# Fitting an antibody to the helices of a HEPN domain

How does an antibody grip a surface where acidic and basic side chains crowd around a few hydrophobic ones? That is the problem posed by this largely helical site on a HEPN domain-containing protein from Chitinophagaceae. Every structure and binding effect described here is inferred by computation, and none has been measured.

Target: MKDDERNYVEQWLEKAANDLLAARLILDHQPIILDISCFHCQQAVEKYLKTFLIFHKKDFPKTHNIDLLLKNCSTINDRFKEVDVKNLEDFAVRGRYPHDFLLPSVEEAEEFYQITLEIKELVIMEIKGRS

Starting antibody: VH: QVQLQESGPGLVKPSETLSLTCSISGVSLSRSRLSWIRQSPGKGLEWIGYIFGKRITAYNPSLKSRLTISVDTSKNQFSLKITSVTAADTAVYYCASTNDEDPDYFEYWGQGTPVTVSS VL: EIVLTQSPATLSVSPGGRASLSCRASQSIENDLSWYQQKPGQAPRLVIYGASNRATDISPRFSGSRSGTDFNLTISRMQSGDFAVYFCQQSFQIPVTFGQGTKLEIK

The two are predicted to dock like this:
């Protein structure tokens, strides 16, 4: 991988890590806005999956749909089928309408955070040649 | 303080399953890489594998077909199973971890538990 | 598989002296190299990570360095507790691998 391509991948990883940090901070300190924590989990998963596709020089749809991104990633490495993202898609930008969902419990938000960490792990394993 | 402690039988018969447990405190089981490493006089230190979160595993290819690493978050434990053991599996077994999400190293170690494979 | 070759196998140093231990990687591993100290009957103890960063509570007498695929651990002003076996380790690729060890003994 050339240096400018590696830098681009690293920039995407940094953006994903910022969302992951935001999700963690809200879980630790502001448990009354856990829907926003889960939004950041969704954003982090989206960015990690896009990073995986960029690393493999694959096109992806311009989308917030992590189920579609997961399907695309699974065609390259079927270990992505091992992680069930459940209803994390519901926390995409459009899913923030007030009448569309209940506020997640701490347990649910922690589970989405865990799912996000597992997606990150799979992506980092691939980028570092650990798969 | 982080503490890791291996437990399990010290003697296993050939062809049977080696089964070990590591009890952990002071580290999040769901947010750390939890690793098994073994050491023998002839082969030195050998990485066995890790589990990250509840289900993401990585195994040494030389052992992969015989390995299972799993976690039990309700007991703060993770485990190692190696099937079809031979004398080559005789070693001191360590569990290890770090507090970092992305550990390139093993910061915390258990004290080690010797396992002998013998008739 | 990435092979880590340590040299020398045994190094004799007088108390108060300086030890230099070598670890060579069979391919580039960037800075993903760690050093461990192990005394008889004990688990390994992390000394250096990321090629040059000291682990928690490790004396500044320990330092790590890298030149390409060659890594060194240097211990200055050797004390009785520093005589042990030292291992290098890489996590750049799976399988994670260790060097065969260097025994650092009293001269």
């Amino acid at each position: 991988m050339k240096d400018d391509e590696r830098n681009y991948v690293e920039q995407w990883l940094e953006k994903a890590a910022n969302d992951l940090l935001a999700a963690r901070l809200i879980l630790d300190h502001q448990p009354i806005i856990l829907d926003i924590s889960c939004f950041h989990c969704q954003q982090a998963v989206e960015k990690y999956l896009k990073t995986f596709l960029i690393f493999h020089k694959k096109d992806f749809p311009k989308t917030h749909n992590i189920d579609l991104l997961l399907k695309n990633c699974s065609t390259i490495n079927d270990r992505f089928k091992e992680v069930d993202v459940k209803n994390l898609e519901d926390f995409a930008v459009r899913g923030r309408y007030p009448h569309d969902f209940l506020l997640p419990s701490v347990e649910e938000a922690e589970e989405f955070y865990q799912i996000t960490l597992e997606i990150k792990e799979l992506v980092i394993m691939e980028i570092k040649g650990r798969s | 303080q982080v503490q890791l402690q291996e437990s399990g039988p010290g003697l296993v018969k050939p062809s049977e399953t080696l089964s070990l447990t590591c009890s952990i405190s002071g580290v999040s089981l769901s947010r750390s890489r939890l690793s098994w490493i073994r050491q023998s006089p002839g082969k030195g230190l050998e990485w066995i594998g890790y589990i990250f979160g509840k289900r993401i595993t990585a195994y040494n290819p030389s052992l992969k077909s015989r390995l299972t690493i799993s976690v039990d978050t309700s007991k703060n434990q993770f485990s190692l199973k190696i099937t079809s053991v031979t004398a080559a599996d005789t070693a001191v077994y360590y569990c290890a971890s770090t507090n970092d999400e992305d550990p390139d190293y093993f910061e915390y170690w258990g004290q080690g538990t010797p396992v002998t494979v013998s008739s | 598989e990435i092979v880590l070759t340590q040299s020398p196998a045994t190094l004799s140093v007088s108390p108060g002296g300086r030890a230099s231990l070598s670890c060579r990687a069979s391919q580039s591993i960037e800075n993903d190299l760690s050093w461990y100290q192990q005394k008889p009957g004990q688990a390994p103890r992390l000394v250096i990570y990321g090629a040059s960063n000291r682990a928690t509570d490790i004396s500044p007498r320990f330092s790590g360095s890298r030149s390409g695929t060659d890594f060194n651990l240097t211990i200055s002003r050797m004390q009785s507790g520093d005589f042990a076996v030292y291992f290098c380790q890489q996590s750049f690729q799976i399988p994670v691998t260790f060097g065969q060890g260097t025994k650092l003994e009293i001269k």

Antibody residues are marked HC (heavy chain) or LC (light chain) and numbered sequentially along each chain. Unmarked residues belong to the target. The starting antibody serves as the best design so far until another replaces it.

## 1. HC I56D and LC S91I

What happens with HC I56D and LC S91I together? HC Ile56, in CDR-H2, packs against Glu118, Glu121 and Leu122, while the backbone of LC Ser91, in CDR-L3, hydrogen-bonds to Arg130.

Binding is predicted to be far weaker than at the start, and no reliable pose emerges. An aspartate among glutamates may be repelled, but the swaps cannot be judged separately.

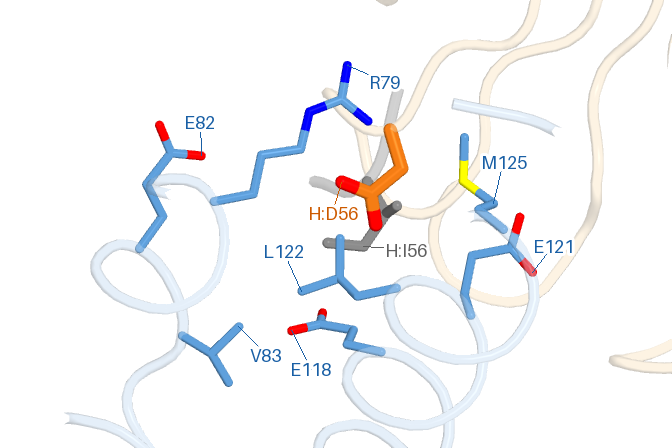
HC I56D near Glu118, Glu121 and Leu122, with the old side chain in gray, the new one in orange and target residues in blue. The close-ups each come from a single predicted structure, whose polar contacts are dashed; a bond that most other predictions lack is treated as absent in the text.

## 2. HC R55M and HC I56L

How do the neighboring CDR-H2 swaps HC R55M and I56L fare? HC Arg55 packs against Glu118 and forms a salt bridge with it, beside the patch covered by HC Ile56.

The pair is computed to be unfavorable. Leucine keeps isoleucine's partners, but methionine finds no lasting contact, so the lost charge pairing is a plausible cause.

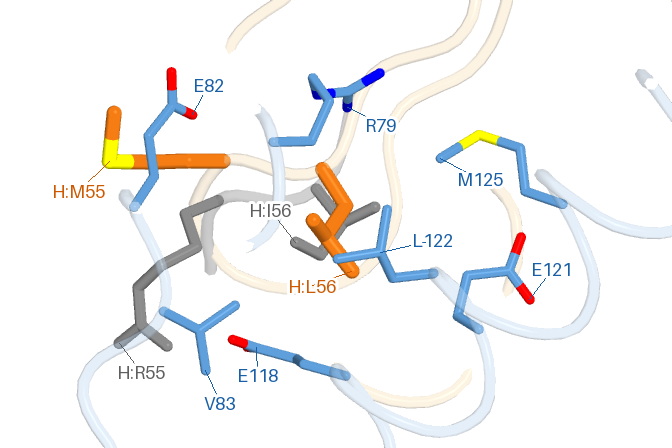
HC R55M and I56L near Glu118, Glu121 and Leu122.

## 3. HC I56K

What does HC I56K do alone? It puts a positive charge where isoleucine lies against Glu118, Glu121 and Leu122.

The design falls far behind in the prediction and has no trustworthy pose. Despite the nearby acids, this position probably needs a nonpolar side chain to cover Leu122 and the glutamates' carbon stems.

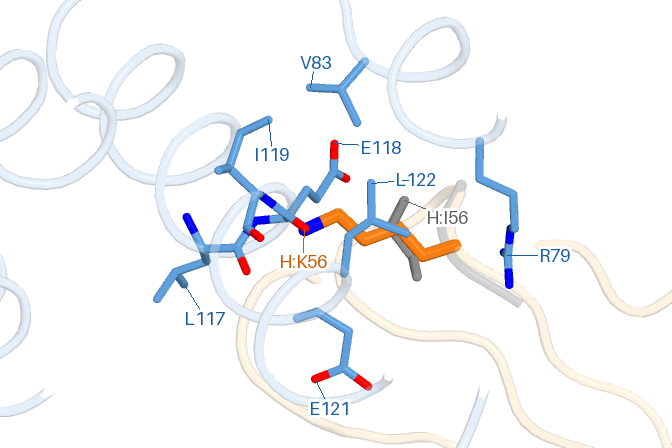
HC I56K overlaid on the earlier pose, near Glu118, Glu121 and Leu122.

## 4. HC E101H and LC E30R

What follows from replacing two glutamates through HC E101H and LC E30R? HC Glu101, in CDR-H3, only grazes Leu20, Tyr113, Leu117 and Lys120. LC Glu30, in CDR-L1, has no stable partner.

The pair is predicted to improve binding, and both swaps carry forward. The histidine packs against Leu20 and Leu117 and hydrogen-bonds to Tyr113 and Lys120. The arginine, although close to Arg6, forms a salt bridge with Glu10 and a hydrogen bond with Asn7. Either swap could explain the gain, since both turn a largely idle residue into an engaged one.

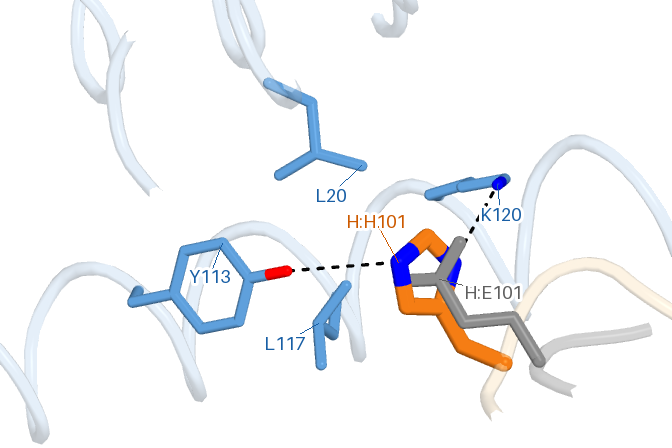
HC E101H near Leu20, Tyr113, Leu117 and Lys120.

## 5. HC R31H

What is the effect of HC R31H in CDR-H1? The arginine rests on Tyr113 and Leu117, close to the like charge of Arg24.

This swap is predicted to impair binding severely. Histidine keeps the packing and removes the charge conflict, so its own contacts do not explain the drop. Elsewhere, hydrogen bonds to Tyr113 and Asn7 disappear, perhaps because the shorter residue shifts the fit.

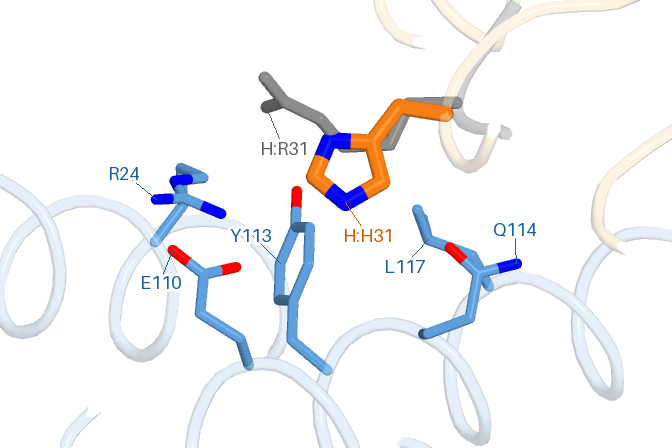
HC R31H near Arg24, Tyr113 and Leu117.

## 6. LC S91G

What happens when LC S91G removes a side chain? In the best design so far, this serine's backbone hydrogen-bonds to Lys128.

The design is inferior by the score. The backbone bond moves to Arg130, and HC His101 loses its hold on Tyr113 and Leu117. Glycine's flexibility may unsettle the loop.

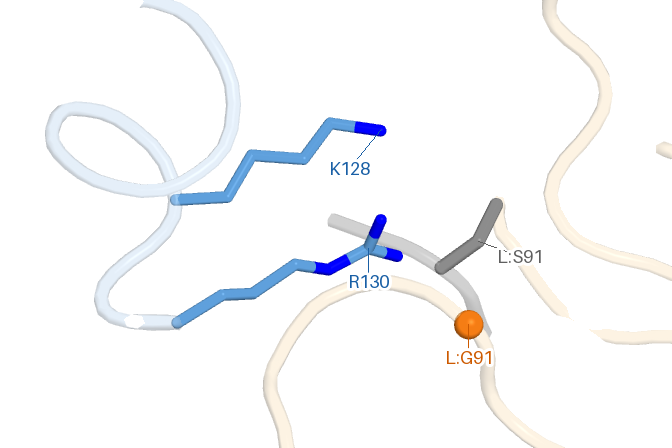
LC S91G near Lys128 and Arg130.

## 7. LC I94Y

How does an aromatic ring fare in CDR-L3, through LC I94Y? The isoleucine packs against Met125 and Lys128 and shares a backbone-to-backbone hydrogen bond with Lys128.

This design is predicted to bind more tightly and becomes the best design so far. Tyrosine keeps the same partners, while CDR-H3 loses contacts with Leu117 and Lys120. The broad ring may cover the end of the helix better, though the contacts alone do not explain the gain.

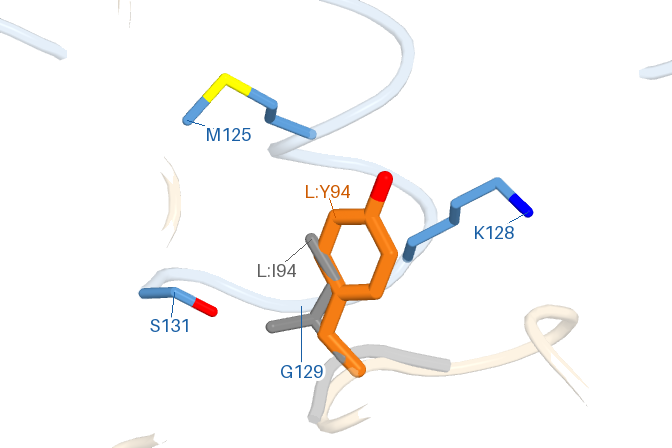
LC I94Y near Met125 and Lys128.

## 8. HC S30L and HC A58L

What do the two leucines of HC S30L and A58L change? HC Ser30, in CDR-H1, hydrogen-bonds to Gln114 through both backbone and side chain. HC Ala58, in CDR-H2, hardly reaches Met125.

The pair comes out ahead in the prediction and is kept. HC Leu30 retains the backbone bond, and HC Leu58 takes over packing against Met125 from HC Ile56. HC Arg31 gains a hydrogen bond to Gln114, and LC Arg30 reaches Asp3. Better cover for the hydrophobic methionine may help, but neither swap is tested alone.

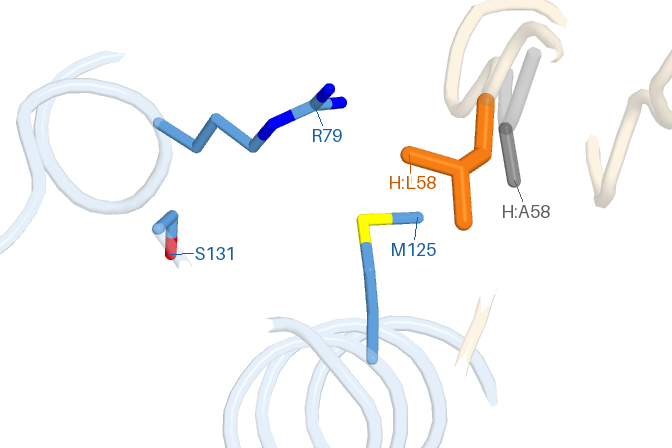
HC A58L near Arg79 and Met125.

## 9. LC F92P

What does LC F92P do to CDR-L3? The phenylalanine packs against Arg6.

Binding is predicted to weaken. Proline leaves Arg6 and only brushes Lys128, while LC Arg30 loses Asp3 and Asn7. The ring probably helps seat the light chain on the target's first helix.

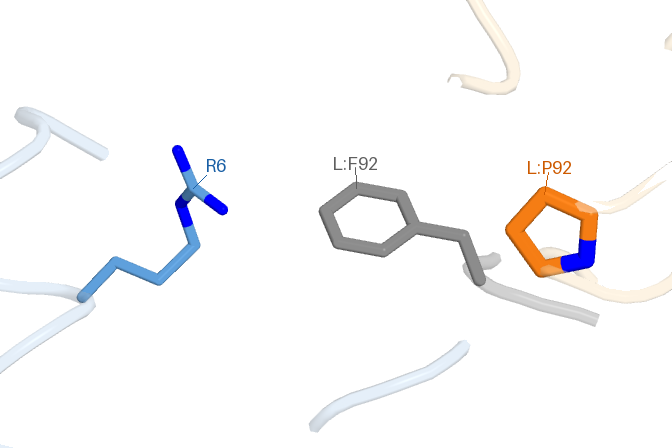
LC F92P near Arg6.

## 10. HC F52I

How does HC F52I affect CDR-H2? The phenylalanine lies across Leu117, Glu118 and Glu121.

The swap is computed to be strongly unfavorable. Isoleucine reaches only Glu121, suggesting that a branched side chain cannot span the helix as a flat ring does.

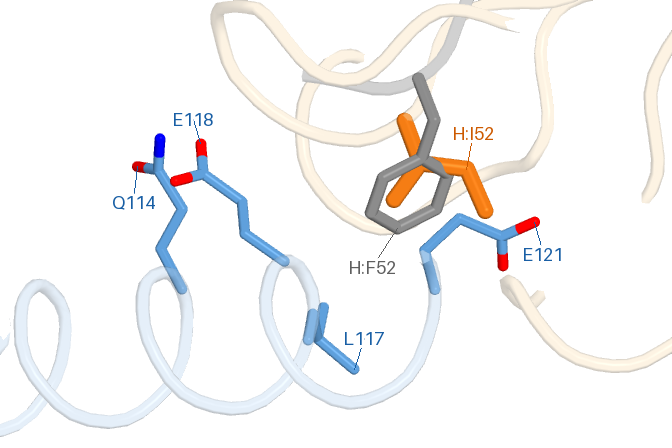
HC F52I near Leu117, Glu118 and Glu121.

## 11. LC Q27R and LC Y94F

What comes of pairing LC Q27R with LC Y94F? LC Gln27, in CDR-L1, makes no regular target contact. LC Tyr94 packs against Lys128 and bonds to its backbone.

Predicted binding is essentially unchanged, so neither swap is kept. The new arginine also lacks a partner, and phenylalanine preserves the Lys128 contacts. The tyrosine hydroxyl therefore seems dispensable.

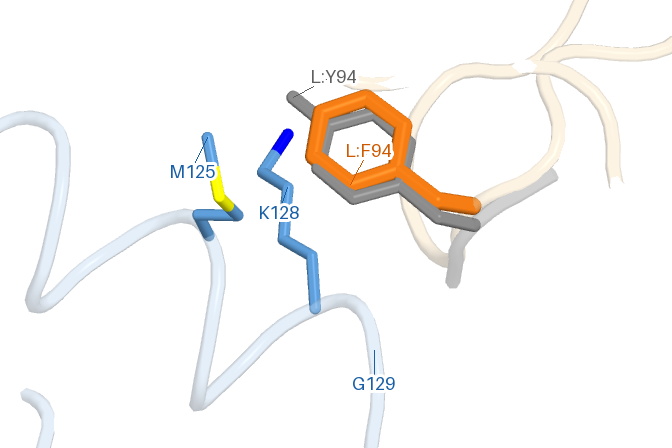
LC Y94F near Met125, Lys128 and Gly129.

## 12. HC R31F and HC D102V

How do the nonpolar swaps HC R31F and D102V fare? HC Arg31 now has a salt bridge with Glu110 and a hydrogen bond with Gln114, besides packing on Tyr113 and Leu117. HC Asp102, in CDR-H3, just skims Lys120.

The design is far inferior by the score. Phenylalanine packs against Gln114 and Leu117 but cannot make arginine's polar bonds, and valine finds no consistent partner. Losing the arginine is the likelier cause, given design 5.

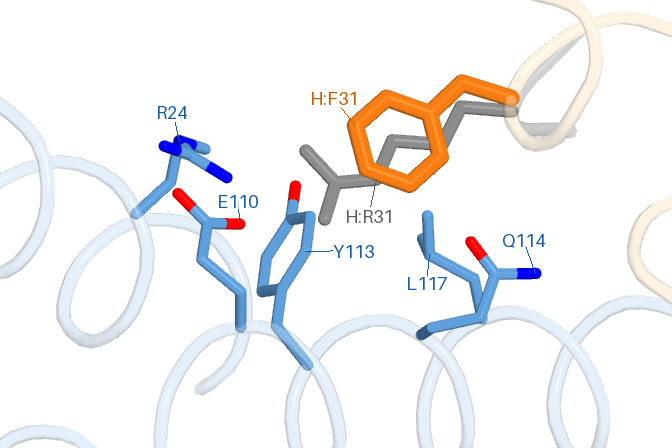
HC R31F near Glu110, Tyr113, Gln114 and Leu117.

## 13. HC F52I and LC F92V

What happens when HC F52I accompanies LC F92V? The heavy-chain ring covers Leu117, Glu118 and Glu121, and the light-chain ring meets Arg6.

The pair is predicted to bind much more weakly. Isoleucine again holds only Glu121, and valine gives up Arg6 for a faint touch on Lys128. HC F52I alone causes a large drop in design 10, so the valine's share is unclear.

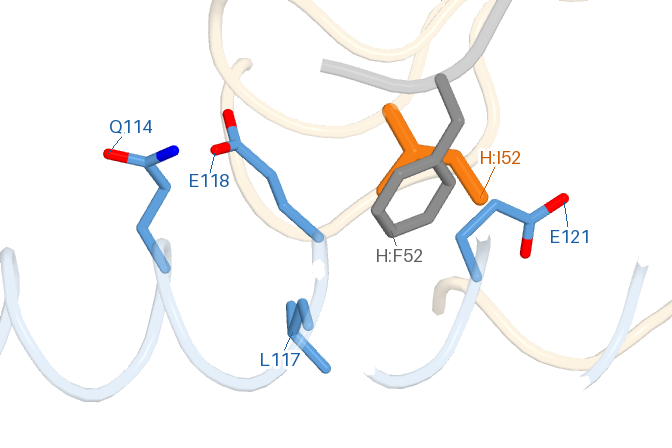
HC F52I near Gln114, Leu117, Glu118 and Glu121.

## 14. HC I56V

What does the one-carbon trim of HC I56V change? Isoleucine still sits against Glu118, Glu121 and Leu122.

This design comes out behind in the prediction. Valine keeps the glutamates and touches Met125 but loses Leu122, suggesting that reach matters here as well as nonpolar character.

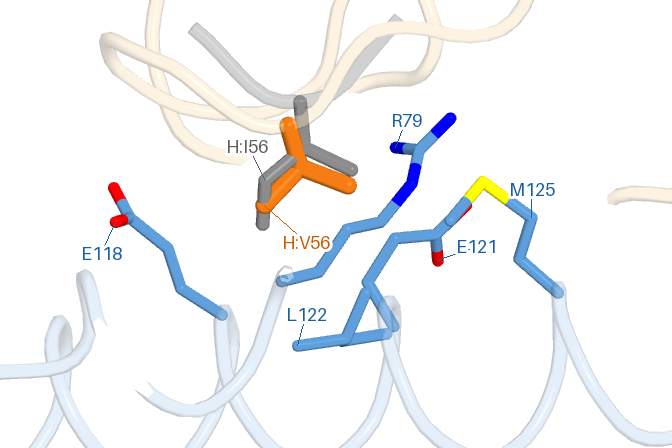
HC I56V near Glu118, Glu121, Leu122 and Met125.

## 15. HC P103W and LC Q93N

How does the antibody respond to HC P103W with LC Q93N? HC Pro103, in CDR-H3, has no persistent target contact, while LC Gln93, in CDR-L3, packs against Arg130.

Together they are predicted to impair binding. Tryptophan gains no partner, and asparagine trades Arg130 for packing and a hydrogen bond with Ser131. That trade or the loss of proline's rigidity could be responsible.

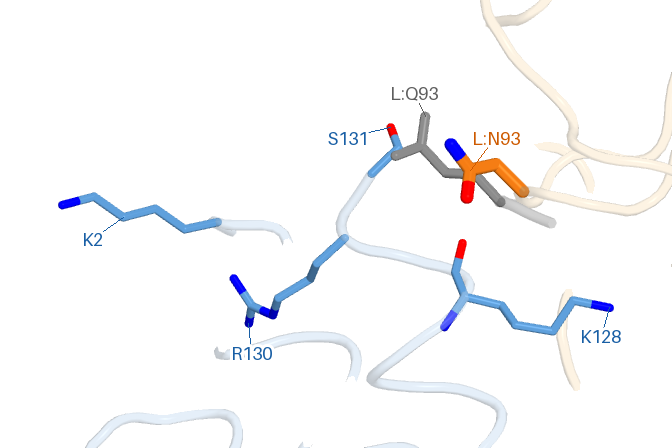
LC Q93N near Arg130 and Ser131.

## 16. HC R55L

What is the effect of HC R55L? In the best design so far, this arginine hydrogen-bonds to the backbone of Glu82.

The swap is computed to be very unfavorable. Leucine, like methionine earlier, makes no lasting contact, and LC Arg30 loses Asp3 and Asn7. This acidic edge seems to call for a long hydrogen-bond donor.

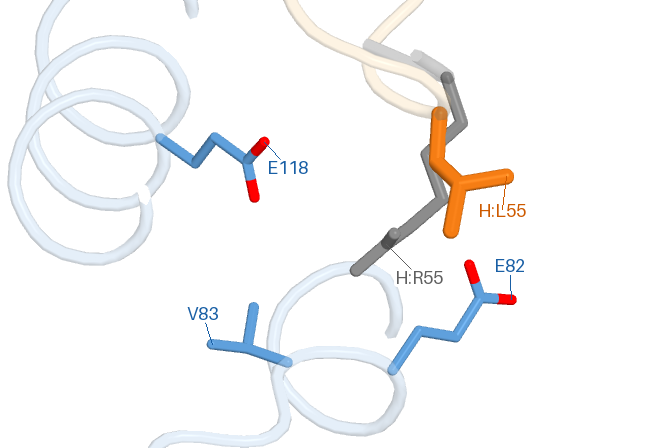
HC R55L near Glu82, Val83 and Glu118.

## 17. HC R31D

What follows from reversing a charge with HC R31D? The arginine engages Glu110, Tyr113, Gln114 and Leu117, with Arg24 nearby.

Binding is predicted to be far weaker. Aspartate only grazes Gln114 and Leu117 and forms no salt bridge with Arg24. As with histidine and phenylalanine, arginine's combination of reach and positive charge appears hard to replace.

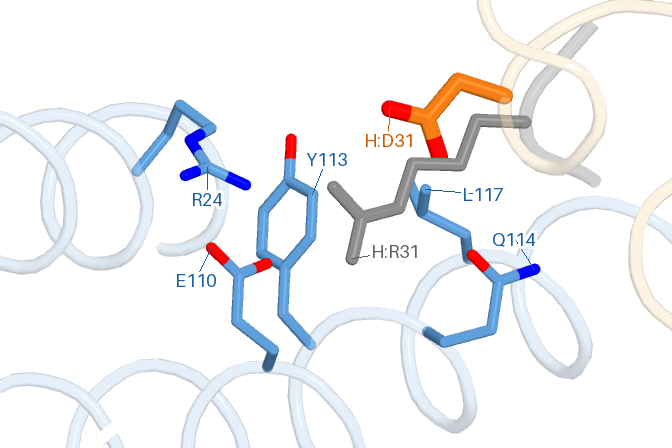
HC R31D near Arg24, Glu110, Gln114 and Leu117.

## What the target asks of a binder

Design 8 is the best overall, with a confidently modelled interface and much stronger predicted binding than the start. It carries HC S30L, A58L and E101H, and LC E30R and I94Y.

Final antibody: VH: QVQLQESGPGLVKPSETLSLTCSISGVSLLRSRLSWIRQSPGKGLEWIGYIFGKRITLYNPSLKSRLTISVDTSKNQFSLKITSVTAADTAVYYCASTNDHDPDYFEYWGQGTPVTVSS VL: EIVLTQSPATLSVSPGGRASLSCRASQSIRNDLSWYQQKPGQAPRLVIYGASNRATDISPRFSGSRSGTDFNLTISRMQSGDFAVYFCQQSFQYPVTFGQGTKLEIK

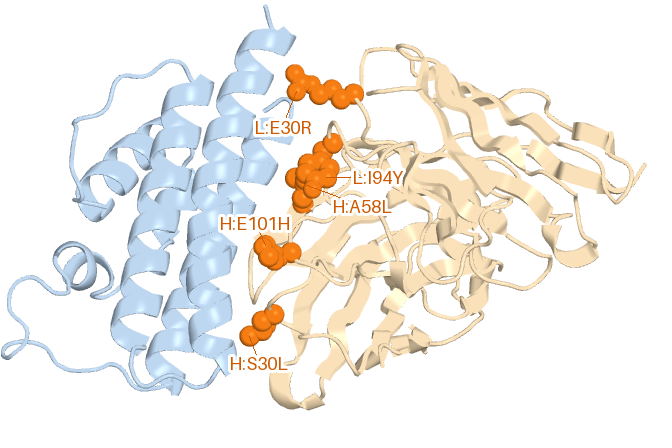
The final complex, with the target in pale blue, the antibody in pale orange and side chains that differ from the start as orange spheres.

The predictions favor nonpolar cover along the helix running from Leu117 to Lys128: an aromatic ring at HC 52, isoleucine at HC 56 and a ring at LC 94. Arginines at HC 31 and HC 55 supply long polar reach toward Glu110, Gln114 and Glu82, while LC Phe92 rests on Arg6. HC Arg33 and HC Tyr50 hold Glu121, and HC Asp104 pairs with Lys128, although these positions are never varied.

The predictions also support arginine at LC 30 facing Asp3, Asn7 and Glu10, histidine at HC 101 beside Lys120, and leucine at HC 58 on Met125, each introduced only as part of a pair. They argue against charge at HC 56, smaller side chains at HC 52 or HC 56, glycine at LC 91, proline at LC 92, and giving up the arginine at HC 31 or HC 55.